An antibody fragment on an RNase III domain protein

The target was an RNase III domain-containing protein from the fungus Talaromyces stipitatus, and the sequence used may be only one domain of it. Proteins of this family typically cut double-stranded RNA. The structures and the verdicts below were all computed; nobody measured binding in a laboratory.

Target sequence: MDCNSVEGIIGYTFNDRELLAKALHQTQNKRLALLGDKVVALVLIDSWYQTGTSCSAGSSLLQHSASNEAMAHQEDKTHLKDTVCLNSHQAQSIHGLATNFEAVVGAVWIDCGKDLQTLEKVIRQLYTY

The binder was an antibody Fv, a heavy and a light variable domain, and its residues are numbered sequentially along each chain.

Starting design, heavy then light: VH: QVQLKQSDAELVKPGASVKISCKASGYTFTNPAIHWVKQKPEQGLDWIGYIDLDNGRTKYNEKFKDKVTLTADKSSSTASMHLNSLTSEDSAVYFCKRYGGLNDYWGQGTTLTVSS VL: DILMTQSHKFMSTSVGDRVSITCKASQDVSSYVAWYQQKPGRSPKVLIYSASSRLTGVPDRFTGSGSGTDFTLTISNVQSEDLTDYFCQQNLKQPETFGVGTKLELK

The predicted pose of the binder on its target:
Amino acid sequence: MDCNSVEGIIGYTFNDRELLAKALHQTQNKRLALLGDKVVALVLIDSWYQTGTSCSAGSSLLQHSASNEAMAHQEDKTHLKDTVCLNSHQAQSIHGLATNFEAVVGAVWIDCGKDLQTLEKVIRQLYTY
Amino acid sequence: QVQLKQSDAELVKPGASVKISCKASGYTFTNPAIHWVKQKPEQGLDWIGYIDLDNGRTKYNEKFKDKVTLTADKSSSTASMHLNSLTSEDSAVYFCKRYGGLNDYWGQGTTLTVSS
Amino acid sequence: DILMTQSHKFMSTSVGDRVSITCKASQDVSSYVAWYQQKPGRSPKVLIYSASSRLTGVPDRFTGSGSGTDFTLTISNVQSEDLTDYFCQQNLKQPETFGVGTKLELK
């Protein structure tokens, strides 16, 4: 997958194109993927906090996101725009993406200057195709 | 359906300035950046730069930095490219394009003719 | 800037033939190459992304190959509508850069 296609899928244009290329390089992307995994969790919990629902609801969201991540990864590795519709912070998770896409999320976090609104838009775009 | 509609062809004199517009429409999940590309006959394509319709971020190819200014009007989903101090070397077809999913979406092109 | 070189401006072919269009990058671009088709008076259309991945709706007679610096677009069983312009693009580094194109013509 090339840089232009990734930017088209995630709806974000990198200031540092080489950071995106590093995220797509399988032998060099593991640290970005680790960061991205935690950024996804942060976005999910930040959204949950604003709902005012119980801590058990928040914990269940993270738990279900891990399960859905495994299933979604097995089903769709070719087209991100075929991802199921996301209409609730609690119902969907970006964890269903392949490791390369977690690395891409980590790269967006760095490139955008750690802006949660940007990451929320990126994650929402992946799930509304 | 994603559509990019560009302004009409322009015939201008050397030394003048021109503004070429690109209006985005259609409902799809696309990148908000509008890229601009110059095509001269039989000389291929040059990437000019982009402007993000949502936040106004720009990036320019160094080759065009002093020639081109990109602006955006978020309320009308319109990007504009301003070219200054026109010479015959600026005569070309100018395209806007936008990435969405695995595809890209191109405007129809705007022909600029700089003639004395 | 990364120079993308297409060594042939023109190639002659016949309907039904197999033709290969080449593109060489001045430095390693991994697989970050796209191939475009452009018909006269029309805007470009992407056929191949990531060197070898065919966009949905593109006929399977179009095949991309290569990595690093050497890339090839192969058209098997050429059709009359394929007799137009093709160019490569690298999108690893900005500015993204394009080959000048190869025009397929009828023999």

In the starting model, the two chains shared a surface built from the target's N-terminal stretch, the helices beside it and the loop around G11 to N15. On the heavy side, N31 hydrogen-bonded to T13 and to the backbone of E7 and Y12, Y50 packed against T13, D54 formed a salt bridge with target K121, and Y99 reached N4. On the light side, Y32 lay against D2 and L24, S50 and N91 met the N-terminus, K93 paired with target E18, and E96 hydrogen-bonded to N4. Each variant below was made from the current lead, which at first was this design.

With heavy Y50->A/light Y32->R, the binder was predicted to hold the target far less firmly, so the lead stayed. Heavy Y50, in CDR-H2, had packed on T13; light Y32, in CDR-L1, had packed on D2 and L24. The variant's pose was too uncertain to read new contacts. Both mutations removed an aromatic ring from the interface, which may have cost packing, but the pair cannot be separated.

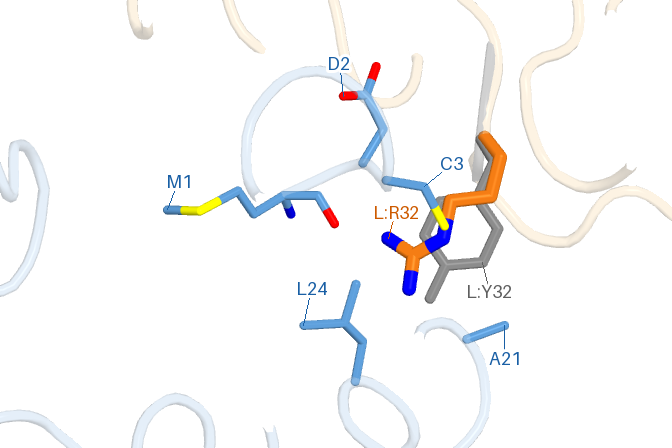
Light Y32->R laid onto the earlier design's pose, with the old side chain gray, the new one orange and target residues M1, D2, C3, A21 and L24 blue. In every panel, a dashed line is a polar contact in that particular model; the description keeps to bonds found in a majority of the models.

Versus the current lead, the heavy G100->A/light E96->L variant was probably a much weaker binder, and it was set aside. Heavy G100, in CDR-H3, had made only slight contact with G8 and Y129, while light E96, in CDR-L3, had hydrogen-bonded to N4. Leucine cannot make a side-chain hydrogen bond, a plausible part of the loss. The model gave no reliable placement for either new residue, and the shares of the two remain unknown.

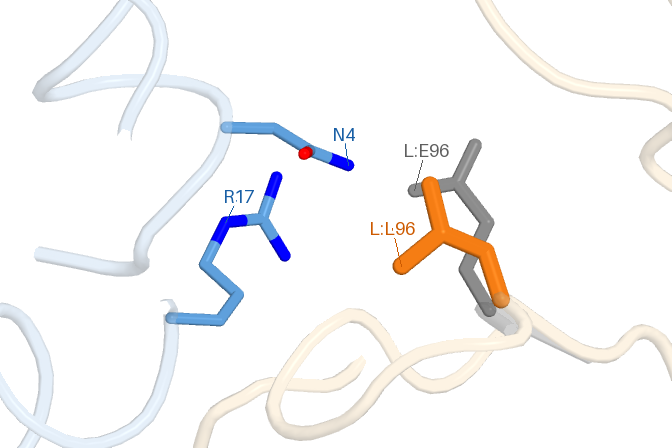
Light E96->L laid onto the earlier design's pose, near target residues N4 and R17.

Heavy F29->E/heavy Y99->P — predicted call: much worse. The lead was unchanged. F29, in CDR-H1, had packed on Q125, and Y99, in CDR-H3, had both packed on N4 and hydrogen-bonded to it. Proline has neither the ring nor the hydroxyl of tyrosine, and glutamate put a charge where a greasy ring had been; either could have hurt. The new contacts could not be modelled with confidence.

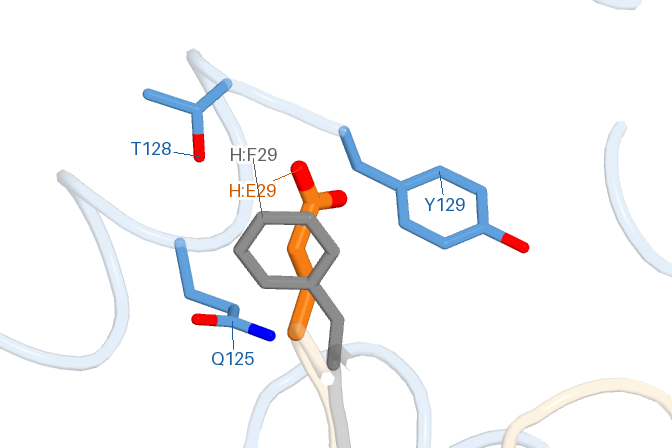
Heavy F29->E near target residues Q125, T128 and Y129.

Relative to the current lead, light L92->F probably bound worse, and it was not carried forward. L92, in CDR-L3, had only grazed R17 and A21. Phenylalanine is also nonpolar but larger, so a problem of fit is one possible reading. With an uncertain pose, the contacts themselves do not explain the result.

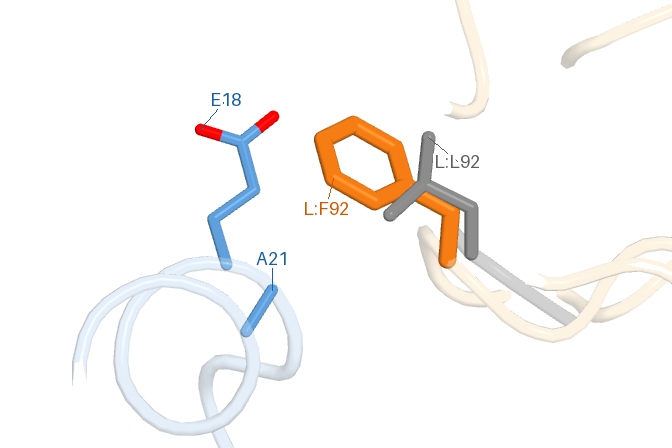
Light L92->F near target residues E18 and A21.

In the presence of heavy G100->E/light N91->H, binding to the target appeared strongly diminished in the predictions, and the lead stood. G100 had touched G8 and Y129 lightly. Light N91, in CDR-L3, had done more: it hydrogen-bonded to D2, packed on D2 and N4, and used its own backbone to hydrogen-bond to R17. Both replacements were bulkier, which may have disturbed a close fit, though no trustworthy pose showed where they went.

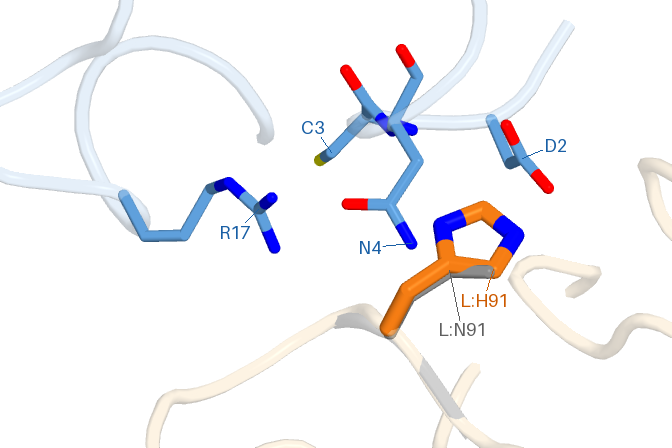
Light N91->H laid onto the earlier design's pose, near target residues D2, C3, N4 and R17.

With light S50->G/light E96->I, the binder was predicted to hold the target more firmly, and this variant became the current lead. In CDR-L2, S50 had packed on M1 and its side chain had hydrogen-bonded to the backbone of M1 and D2; G50 kept a hydrogen bond to D2 through its own backbone. In CDR-L3, E96 gave up its hydrogen bond to N4, and I96 only brushed N4 and R17. Light Q89 now hydrogen-bonded to N4, which may have made up for that loss. The two mutations were not tested apart.

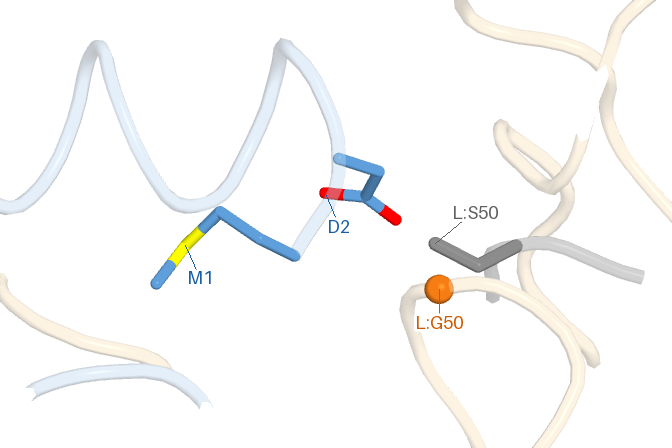
Light S50->G near target residues M1 and D2.

Versus the current lead, the light S53->Y variant was probably the weaker binder, and it was dropped. S53, in CDR-L2, had made marginal contact with H89. Y53 touched M1 and D82 instead, just as lightly. A much larger side chain had therefore gained no substantial contact, though this alone does not explain why the prediction fell.

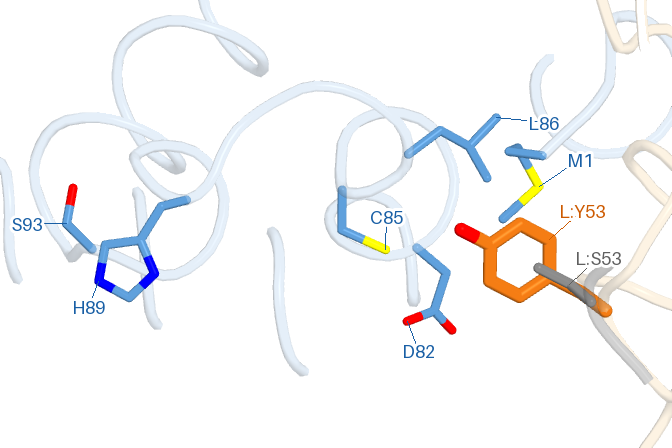
Light S53->Y near target residues M1, D82, C85, L86, H89 and S93.

Light S53->T/light L92->E — predicted call: much worse. The lead was kept. Threonine is only slightly larger than serine, whereas L92->E placed a negative charge in a spot where leucine had lightly touched R17, E18 and A21. Repulsion from target E18 is a reasonable suspicion, but the pose was unreliable and the mutations came together.

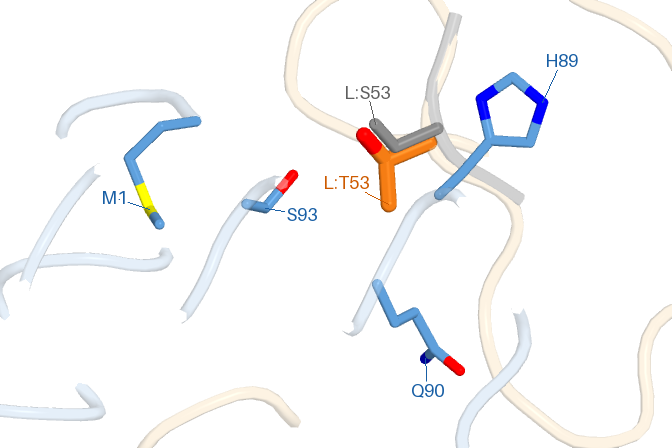
Light S53->T laid onto the earlier design's pose, near target residues M1, H89, Q90 and S93.

Relative to the current lead, heavy D54->Q/light Y32->I probably bound far worse, and it was not adopted. Heavy D54, in CDR-H2, had held a salt bridge with K121; glutamine is uncharged and cannot form one. Light Y32 had packed on D2, C3 and A21, and isoleucine is greasy but lacks the flat ring. Either change could have contributed, and the model offered no dependable view of the new contacts.

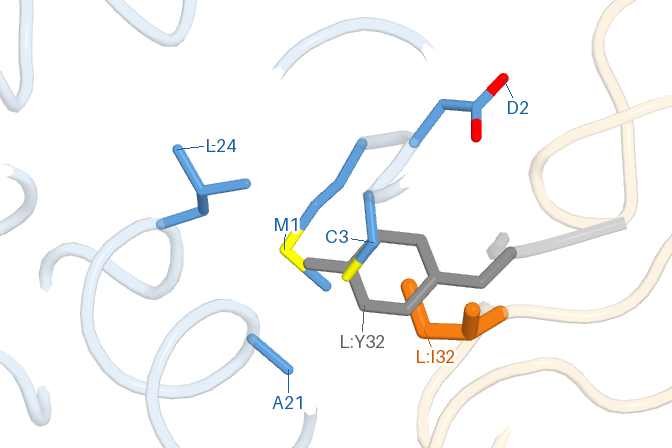
Light Y32->I near target residues M1, D2, C3, A21 and L24.

In the presence of light Y32->F, binding to the target appeared enhanced in the predictions, and the variant became the current lead. Tyrosine had packed on D2, C3 and A21; phenylalanine packed on those three and on M1 and L24 as well. The mutation kept the ring and removed its polar hydroxyl, which probably suited the greasier parts of this patch. As a single mutation, it can be credited with the change.

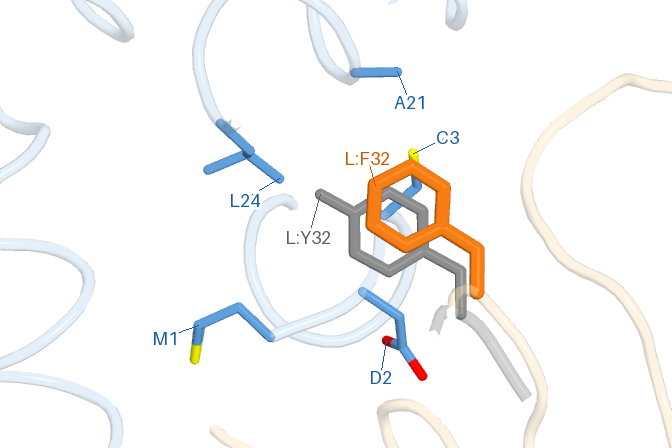
Light Y32->F near target residues M1, D2, C3, A21 and L24.

With light A34->Q/light Q94->D, the binder was predicted to hold the target more firmly, and this variant became the current lead. In CDR-L1, A34 had scarcely met D2, whereas Q34 packed on it and hydrogen-bonded to it. In CDR-L3, Q94 had packed on R17, and D94 formed a salt bridge with it, as opposite charges can. Elsewhere, light N91 gained a hydrogen bond to N4, light I96 packed on R17, and heavy K59 hydrogen-bonded to the backbone of N15. The credit belongs to the pair.

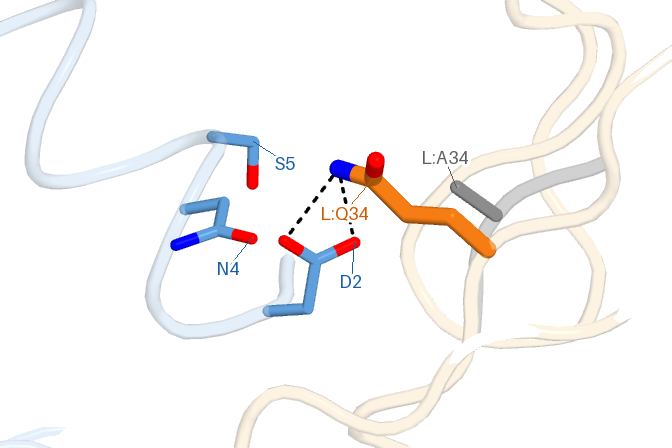
Light A34->Q near target residues D2, N4 and S5.

Versus the current lead, the heavy T30->D/light K93->S variant was probably the weaker binder, and it went no further. In CDR-H1, residue 30 made only faint contact with Q125 before and after. In CDR-L3, K93 had packed on E18 and formed a salt bridge with it; S93 merely skimmed R17 and E18. Losing that charge pair is the likelier cause, though the two were not separated.

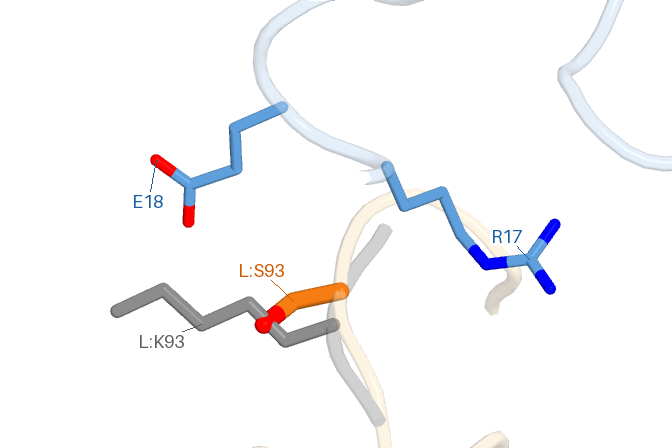
Light K93->S near target residues R17 and E18.

Heavy D54->R — predicted call: much worse. The lead did not change. D54 had formed a salt bridge with K121, and arginine brought a positive charge towards a positive lysine, so lost attraction and added repulsion are the natural inference. The new pose was not confident, but no other mutation shared the blame.

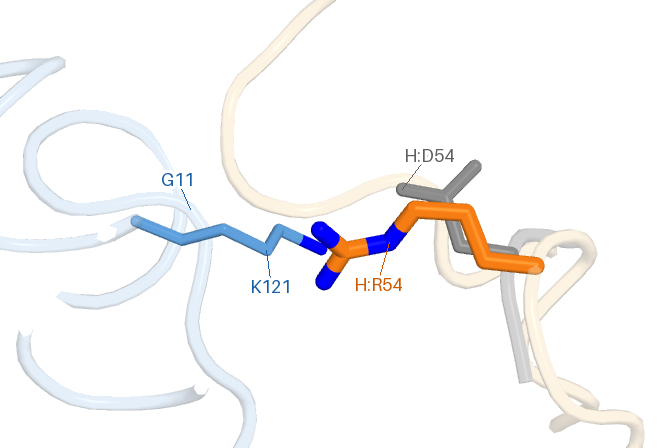
Heavy D54->R laid onto the earlier design's pose, near target residues G11 and K121.

Relative to the current lead, heavy P32->H probably bound far worse, and it was rejected. P32, in CDR-H1, had packed on G11. Histidine is larger and more polar, and may not have suited that close contact. The model could not place it securely, so the reason stays tentative even though the mutation was tested alone.

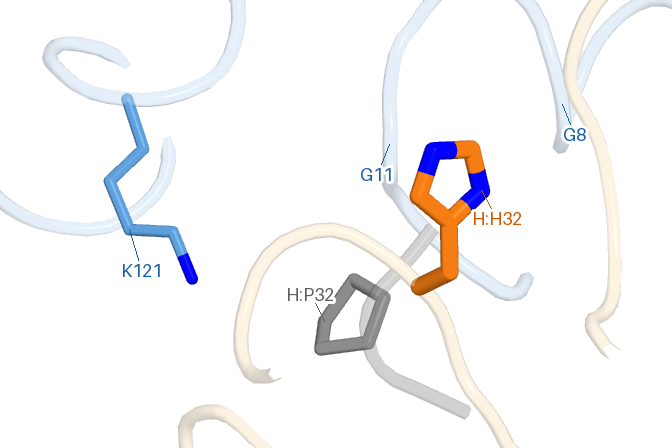
Heavy P32->H laid onto the earlier design's pose, near target residues G8, G11 and K121.

In the presence of heavy R57->H/heavy Y99->H, binding to the target appeared strongly diminished in the predictions, and the lead remained in place. In CDR-H2, the R57 side chain had hydrogen-bonded to N15 and to the backbone of T13; in CDR-H3, Y99 had packed on N4 and hydrogen-bonded to it. Histidine is shorter than arginine and smaller than tyrosine, so reach may have been lost at either site. No confident contacts were available to tell which mattered more.

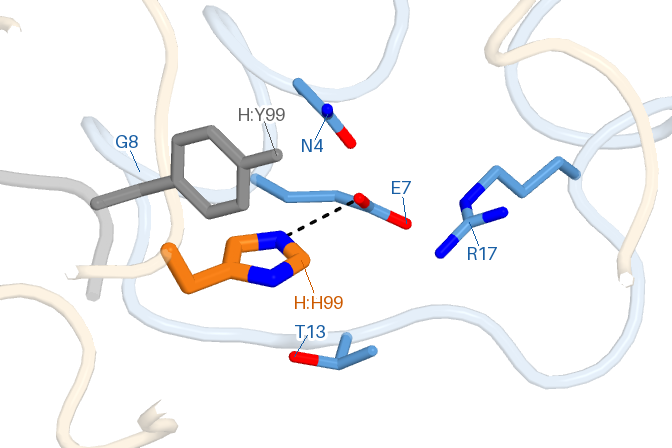
Heavy Y99->H near target residues N4, E7, G8, T13 and R17.

The overall best was therefore the light A34->Q/light Q94->D variant, which also carried light S50->G, E96->I and Y32->F. It was predicted to be far better than the starting design, with moderate confidence in its interface.

Final design, heavy then light: VH: QVQLKQSDAELVKPGASVKISCKASGYTFTNPAIHWVKQKPEQGLDWIGYIDLDNGRTKYNEKFKDKVTLTADKSSSTASMHLNSLTSEDSAVYFCKRYGGLNDYWGQGTTLTVSS VL: DILMTQSHKFMSTSVGDRVSITCKASQDVSSFVQWYQQKPGRSPKVLIYGASSRLTGVPDRFTGSGSGTDFTLTISNVQSEDLTDYFCQQNLKDPITFGVGTKLELK

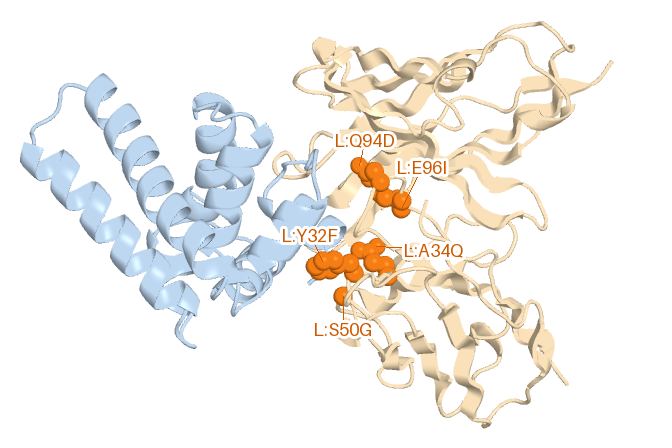
The whole final complex, with the target pale blue, the binder pale orange and the side chains that differ from the start shown as orange spheres.

What, then, does this target want from a binder? On the heavy chain, the predictions favor an acidic residue at 54 to pair with K121: arginine alone was far worse, and glutamine was too, in a pair. They favor proline at 32, against G11. Keeping F29, Y50, R57, Y99 and G100 is the cautious choice, since every variant that changed one of them fell far behind, but always alongside another mutation.

On the light chain, position 32 favors a nonpolar aromatic ring against M1, D2, C3, A21 and L24; phenylalanine beat tyrosine outright, while arginine and isoleucine failed only in pairs. Glutamine at 34, facing D2, and aspartate at 94, facing R17, were favored together, as were glycine at 50 and isoleucine at 96. Leucine at 96 failed, but with a heavy-chain mutation beside it. A positive residue at 93 probably helps by pairing with E18, and asparagine at 91 looks worth keeping for its contacts with D2 and N4. What the predictions advise against is a larger aromatic at 92 or 53, and, less certainly, a negative charge at 92. The broad lesson is to match charge at K121, R17 and E18, and to place a greasy ring beside the N-terminal patch.